Changing an Antibody Fv Against Ribonuclease VapC, Round by Round

The target is ribonuclease VapC from Phyllobacteriaceae.

Target sequence: MTAYLFDTSVLSATAPGKPPLPPNAAAWLLQQTGNLFVPAFALHELRRGIAKLDRSGATAKALTLMAWLQGITTDYSAEILPIDAAVALEAGLMEDAATAAGSHPGLADILIAATAKANSLTLLTGNLRHFQPLGVPCLNPLTL

Starting antibody Fv, heavy chain and light chain, each numbered sequentially from its first residue: VH: EVQLVESGGGLVQPGGSLRLSCAASGFTRIIYLMSWVRQAPGKGLEWVSVILNGAGTNYADSVKGRFTISRHNSKNTLYLQMNSLRAEDTAVYYCAREDLVSSVWGQGTTVTVSS VL: DIVMTQSPSFLSASVGDRVTITCRASQGIDNRLAWYQQKPGKAPKLLIYAASYLASGVPSRFSGSGSGTEFTLTISSLQPEDFATYYCQQGYDAFRLTFGQGTKLEIK

Every structure described here, and every gain, loss or neutral result, was computed rather than measured.

1. Round 1 made one change, heavy-chain G54N, in CDR-H2. The glycine had no side chain to offer and only grazed the target's P20. Computed binding went up, and N54 joined the baseline. The asparagine packed against P20, while neighboring heavy-chain A55 came to rest on the target's L21 and the backbone of heavy-chain I30 gained a hydrogen bond to the target's Y76. A likely reason is simply that a side chain now filled space the glycine had left open.

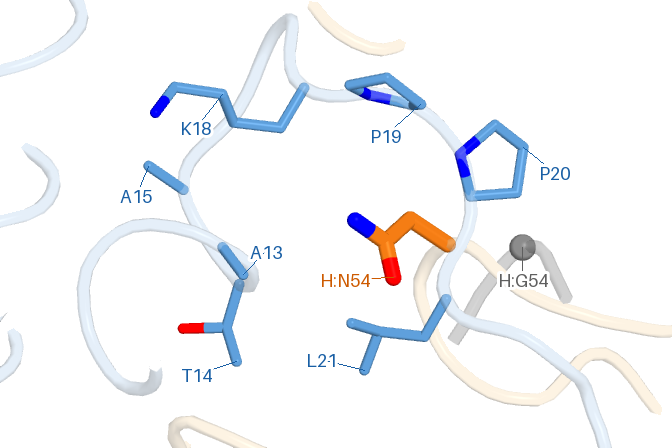
Heavy-chain G54N, with the old side chain in gray, the new one in orange and target residues, including P20 and L21, in blue. In every panel, a dashed line is a polar contact in that particular model; the discussion ignores those that don't recur across predictions.

2. Round 2 combined heavy-chain N53F in CDR-H2, heavy-chain D99N in CDR-H3 and light-chain A94L in CDR-L3. N53 had no steady contact with the target, D99 packed on the target's T33 and hydrogen-bonded to it through its backbone, and A94 lightly touched the target's L30 and Q31. The trio was predicted to bind better and became the new baseline. F53 now lay against the target's T14, L21, A26 and L29, and L94 against its A27, L30 and Q31; N99 kept both contacts of D99. Heavy-chain I30 gave up its contacts with the target's F6, L11 and T14. The added nonpolar surface probably helped, but the three changes were not separated.

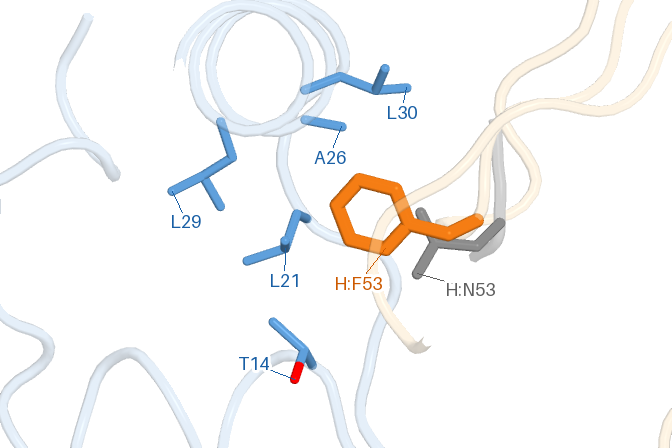
Heavy-chain N53F beside the target's T14, L21, A26, L29 and L30.

3. Round 3 changed light-chain R32 in CDR-L1 to tyrosine (R32Y). The arginine side chain packed on the target's Q31 and hydrogen-bonded to it. The change was predicted to be strongly damaging, so the baseline kept R32. Y32 made only slight contact with Q31. Tyrosine lacks arginine's long, flexible, charged chain, which may be why it could not replace that contact.

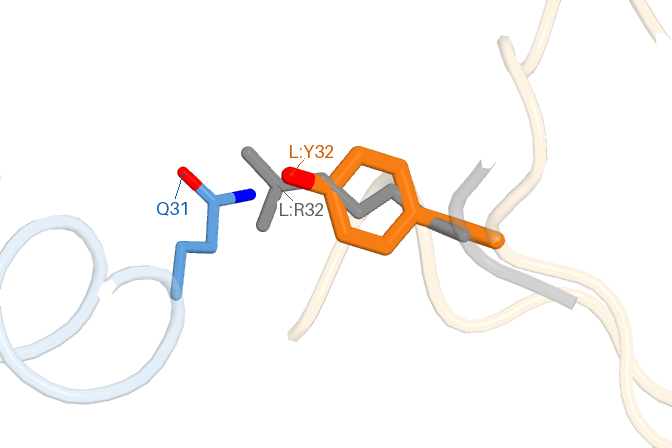
Light-chain R32Y beside the target's Q31.

4. Round 4 joined heavy-chain I30L in CDR-H1, heavy-chain L100N in CDR-H3 and light-chain A55Q in CDR-L2. I30 packed on the target's I72 and Y76, L100 on its L30 and Q31, and A55 had no steady contact. Computed binding went down sharply, and none of the three was kept. L30 held the old contacts and added the target's W68, whereas N100 kept the target's L30 but lost Q31; Q55 still touched nothing steadily. Putting a polar side chain against a leucine is a plausible cause, though the combination cannot prove it.

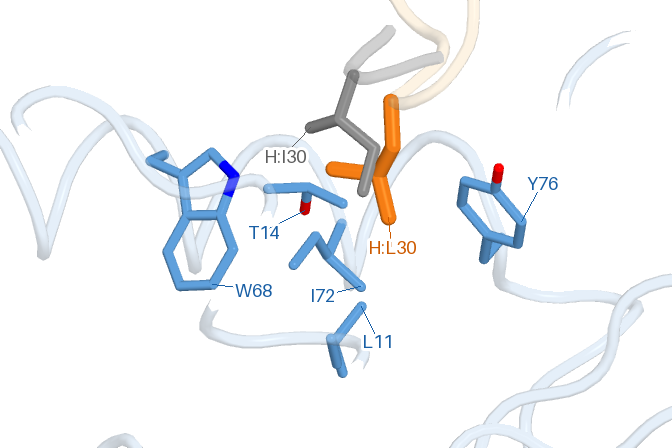
Heavy-chain I30L beside the target's L11, T14, W68, I72 and Y76.

5. Round 5 tried heavy-chain N54Q, at the position altered in round 1. By now the N54 side chain hydrogen-bonded to the backbone of the target's L21 and packed on L21 and A26. The change was predicted to be tolerated, with no real difference from the baseline, which kept N54. The Q54 side chain hydrogen-bonded instead to the backbone of the target's T14 and A15, while its own backbone bonded to that of L21. Both residues carry an amide, so one set of polar contacts may have made up for the other.

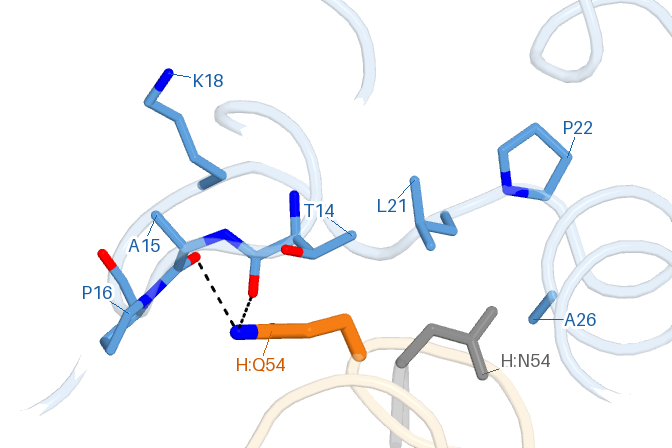
Heavy-chain N54Q beside target residues including T14, A15, L21 and A26.

6. Round 6 paired two neighboring CDR-H2 changes, heavy-chain L52F and F53I. L52 packed on the target's A26 and A27, and F53 on its T14, L21, A26 and L29. The pair was predicted to bind far worse, and the baseline stood. Neither new side chain could be placed reliably in the model, so no replacement contacts can be described. The swap put a larger side chain at 52 and a smaller one at 53, which may have spoiled the fit at either place or both.

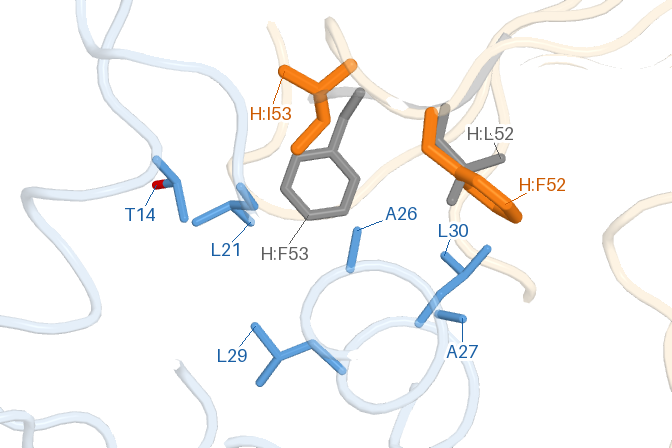
Heavy-chain L52F and F53I beside target residues including L21, A26, A27 and L29.

7. Round 7 returned to light-chain position 32 with R32K. The arginine still packed on the target's Q31 and hydrogen-bonded to it. Computed binding went up, and K32 entered the baseline. The lysine packed on Q31 without the side-chain hydrogen bond, and a backbone hydrogen bond to Q31 moved from light-chain Y92 to G91. Like arginine, lysine is long, flexible and positively charged, which fits its keeping the contact that tyrosine lost. Why it should surpass arginine is not clear from the contacts.

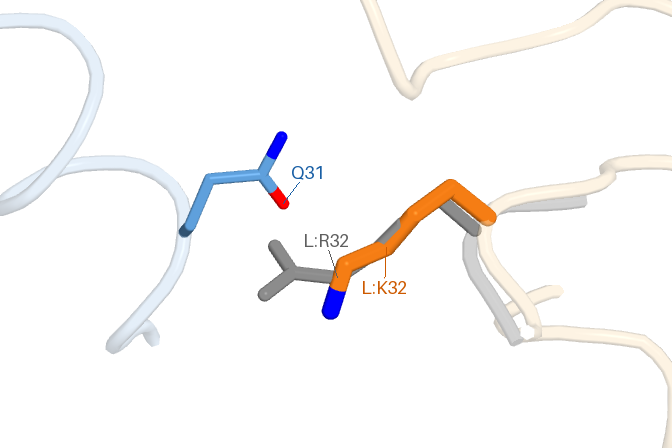
Light-chain R32K beside the target's Q31.

8. Round 8 brought together heavy-chain N54Y in CDR-H2 with L100V and V101T in CDR-H3. N54 bonded to the backbone of the target's L21 and packed on L21 and A26; L100 packed on the target's L30 and Q31, and V101 on its T33. The three together were predicted to be severely damaging, and the baseline did not move. Y54 kept only a backbone-to-backbone hydrogen bond with L21, while V100 and T101 scarcely met their old partners. Valine is shorter than leucine and threonine more polar than valine, so weaker packing is a reasonable guess, with the shares unknown.

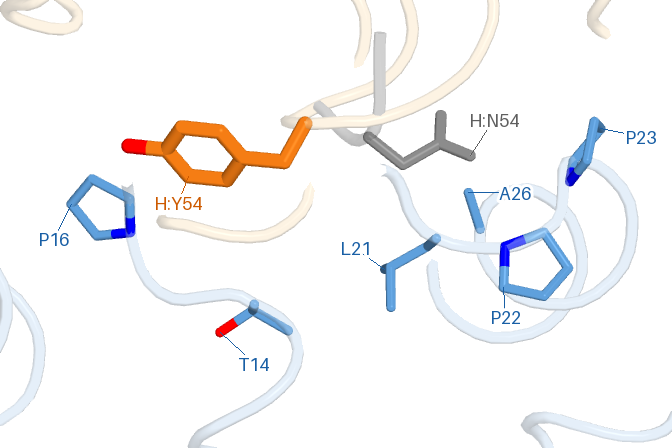
Heavy-chain N54Y beside target residues including T14, L21 and A26.

9. Round 9 paired heavy-chain F53N with light-chain K32R, restoring the starting residue at both positions. F53 packed on the target's T14, L21, A26 and L29, and K32 on its Q31. Computed binding fell by a large margin, leaving F53 and K32 in the baseline. N53 had no steady contact, and R32 only brushed Q31. Losing the aromatic ring from a largely nonpolar patch probably mattered, although the second change prevents a clean assignment.

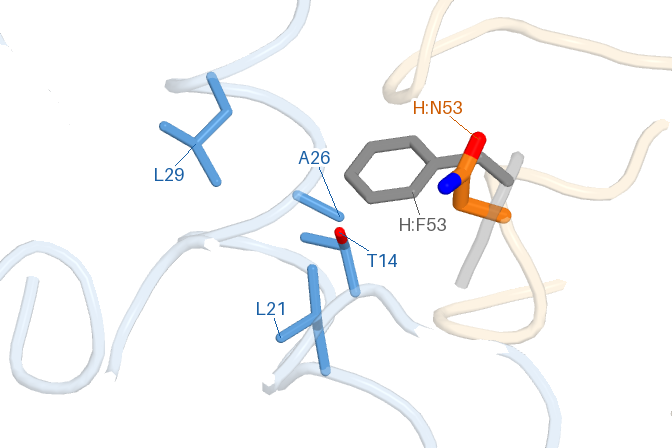
Heavy-chain F53N beside the target's T14, L21, A26 and L29.

10. Round 10 made the single change heavy-chain L100I in CDR-H3. L100 packed on the target's L30 and Q31. The result was neutral: predicted binding stayed about level, and the baseline kept L100. I100 held both contacts and added the target's T33. Leucine and isoleucine are equally nonpolar and alike in size, which fits so small an effect.

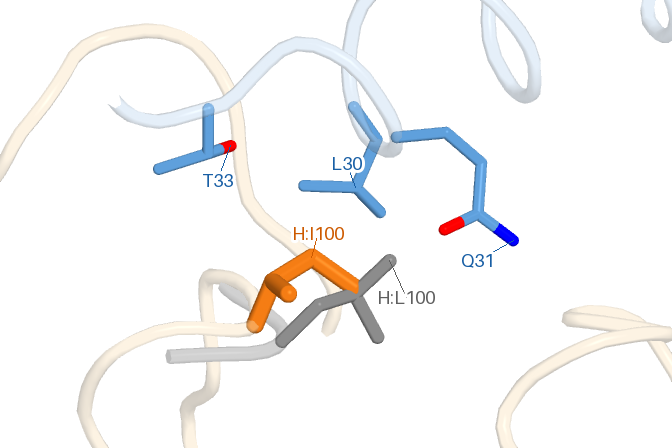
Heavy-chain L100I beside the target's L30, Q31 and T33.

11. Round 11 combined heavy-chain G56S in CDR-H2 with the same L100I. G56 had no steady contact, and L100 packed as before on the target's L30 and Q31. The pair was predicted to be advantageous, and both changes were carried forward. S56 packed on the target's P23, I100 again reached L30, Q31 and T33, and heavy-chain R29 gained packing on the target's Y76. Since L100I alone had been neutral, the serine's new contact is the likelier source of the gain, though G56S was not tested by itself.

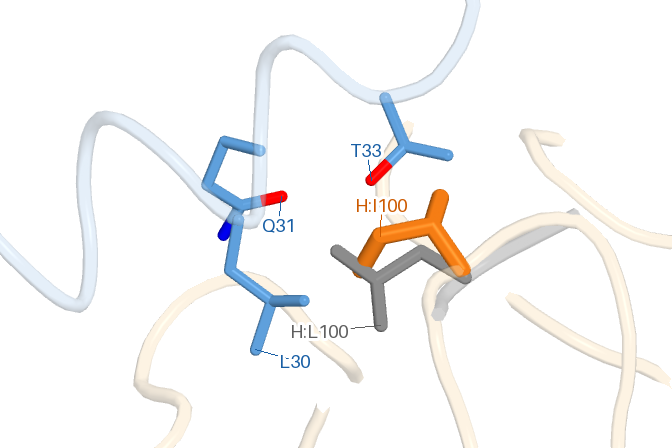
Heavy-chain L100I, one of this round's two changes, beside the target's L30, Q31 and T33.

12. Round 12 tested light-chain Y92W in CDR-L3. The backbone of Y92 hydrogen-bonded to the target's Q31. The change was predicted to be tolerated, about equal to the baseline, which kept Y92. W92 made only faint contact with Q31. The contacts do not explain why losing that bond cost so little.

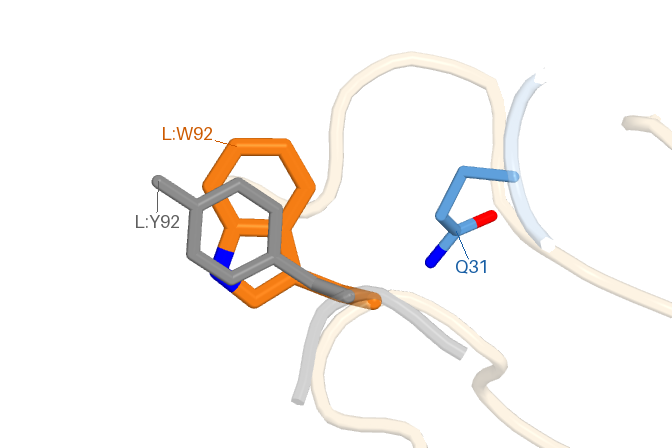
Light-chain Y92W beside the target's Q31.

13. Round 13 joined heavy-chain R29Q in CDR-H1 with light-chain G91Q and F95Y in CDR-L3. R29 hydrogen-bonded to the target's D75 through both backbone and side chain and packed on D75 and Y76; the G91 backbone bonded to the target's Q31, and F95 packed on its P23. The trio was predicted to bind much worse and was dropped. Q29 touched D75 and Y76 only lightly, Q91 had no steady contact, and Y95 kept P23 while its side chain bonded to the backbone of the target's L21. The whole antibody also shifted, and heavy-chain L33 and L52 lost packing. Removing a positive charge beside D75 may have contributed.

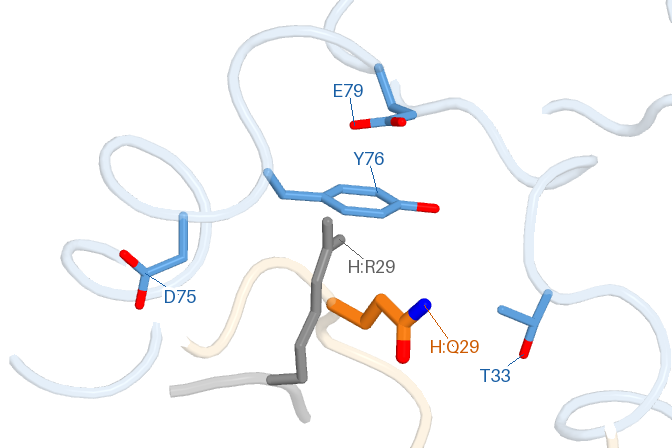
Heavy-chain R29Q beside the target's T33, D75, Y76 and E79.

14. Round 14 changed light-chain L94 in CDR-L3 to aspartate (L94D). The leucine packed on the target's A27, L30 and Q31. Computed binding went down steeply, and L94 stayed. D94 had no steady contact, and heavy-chain S56 also lost the target's P23. A charged side chain is poorly suited to a surface built largely from alanine and leucine, the probable reason here.

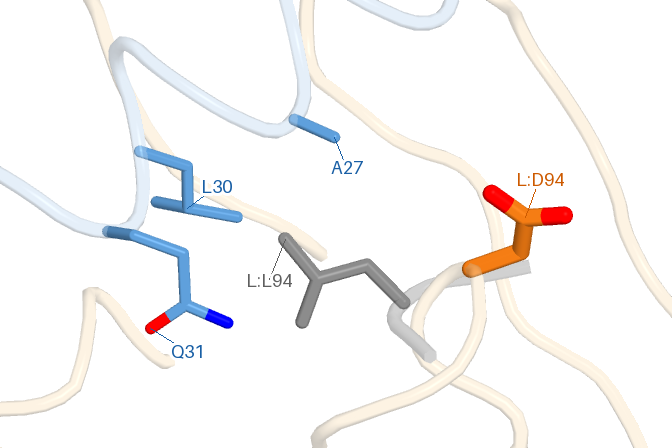
Light-chain L94D beside the target's A27, L30 and Q31.

15. Round 15 combined heavy-chain Y32H in CDR-H1, heavy-chain F53E in CDR-H2 and light-chain L94Y in CDR-L3. Y32 barely met the target's L30, F53 packed on its L21, A26 and L29, and L94 on its A27, L30 and Q31. Together they were predicted to be highly damaging, and the baseline was unchanged. None of the new side chains had a dependable position in the model. Placing a negative charge where F53 met nonpolar residues is a likely contributor, but not an isolated one.

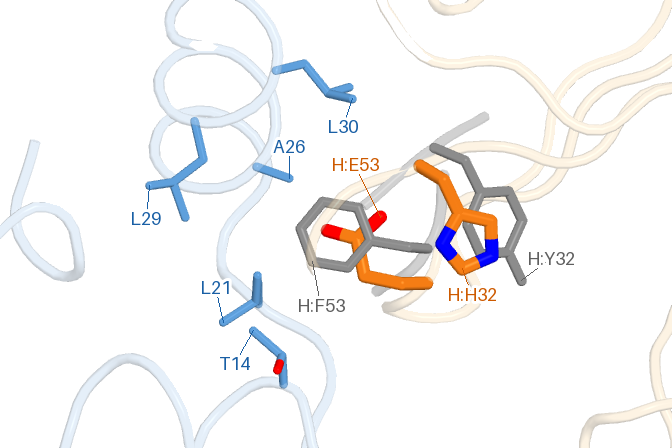
Heavy-chain Y32H and F53E beside the target's T14, L21, A26, L29 and L30.

16. Round 16 made heavy-chain M34E in CDR-H1. M34 had no steady contact with the target. Predicted binding was essentially unchanged, and M34 was retained. E34 touched nothing steadily either, although heavy-chain R29 lost packing on the target's Y76 and I100 on its T33. Distance from the target probably explains the small effect.

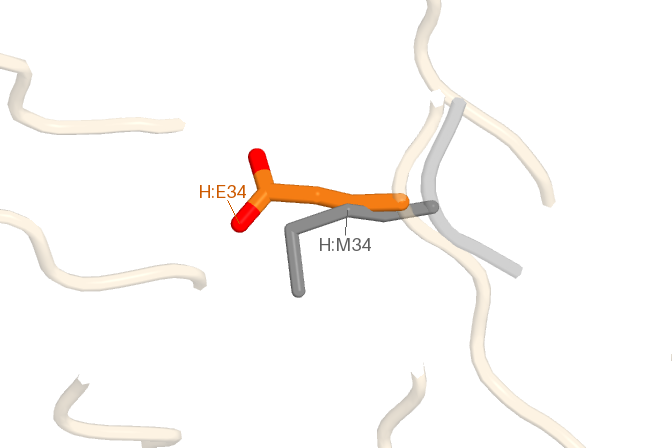
Heavy-chain M34E, with no target residue close enough to be drawn.

17. Round 17 replaced heavy-chain L52 in CDR-H2 with tryptophan (L52W). The leucine packed on the target's A26 and A27. The change was predicted to be very damaging, and L52 remained. W52 had no reliable position in the model. Tryptophan is much larger than leucine, so there may be too little room for it here.

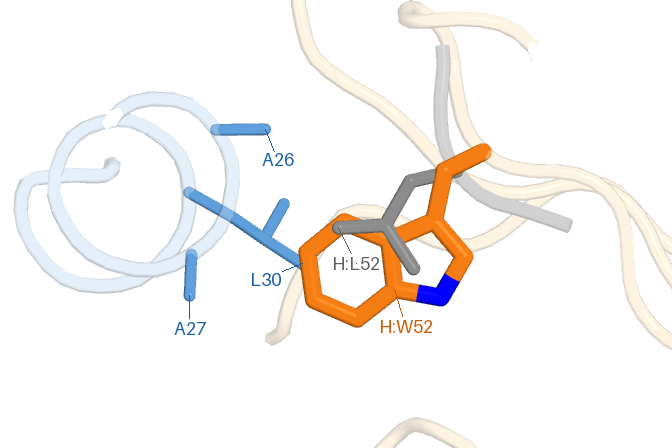
Heavy-chain L52W beside the target's A26, A27 and L30.

The overall best was therefore the baseline set in round 11, predicted to bind far better than the start. It carries heavy-chain N53F, G54N, G56S, D99N and L100I, and light-chain R32K and A94L.

Final antibody Fv, heavy chain and light chain: VH: EVQLVESGGGLVQPGGSLRLSCAASGFTRIIYLMSWVRQAPGKGLEWVSVILFNASTNYADSVKGRFTISRHNSKNTLYLQMNSLRAEDTAVYYCARENIVSSVWGQGTTVTVSS VL: DIVMTQSPSFLSASVGDRVTITCRASQGIDNKLAWYQQKPGKAPKLLIYAASYLASGVPSRFSGSGSGTEFTLTISSLQPEDFATYYCQQGYDLFRLTFGQGTKLEIK

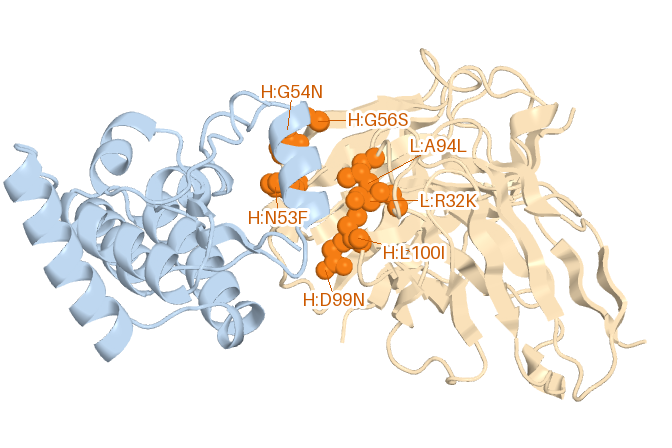
The whole final complex, with the target in pale blue, the antibody in pale orange and the side chains that differ from the start as orange spheres.

What the predictions favor against this target is a nonpolar center with a few well-placed polar contacts around it. Heavy-chain 52 calls for leucine against the target's A26 and A27; tryptophan alone was damaging, and phenylalanine appeared in a failed pair. At heavy-chain 53, phenylalanine suits the patch around L21, A26 and L29, while isoleucine, asparagine and glutamate all appeared in losing combinations. Light-chain 94 favors leucine, and aspartate there was damaging by itself. Heavy-chain 100 accepts leucine or isoleucine; valine and asparagine came only in failed groups.

Around that center, heavy-chain 54 favors asparagine or glutamine, and serine at 56 probably helps by meeting P23. Light-chain 32 wants a long, positively charged side chain facing Q31, with lysine ahead of arginine and tyrosine far behind. Arginine at heavy-chain 29 is worth keeping beside D75, though its replacement was never tested alone. The chief things to avoid are charge or lost bulk in the nonpolar center, and oversized rings at heavy-chain 52.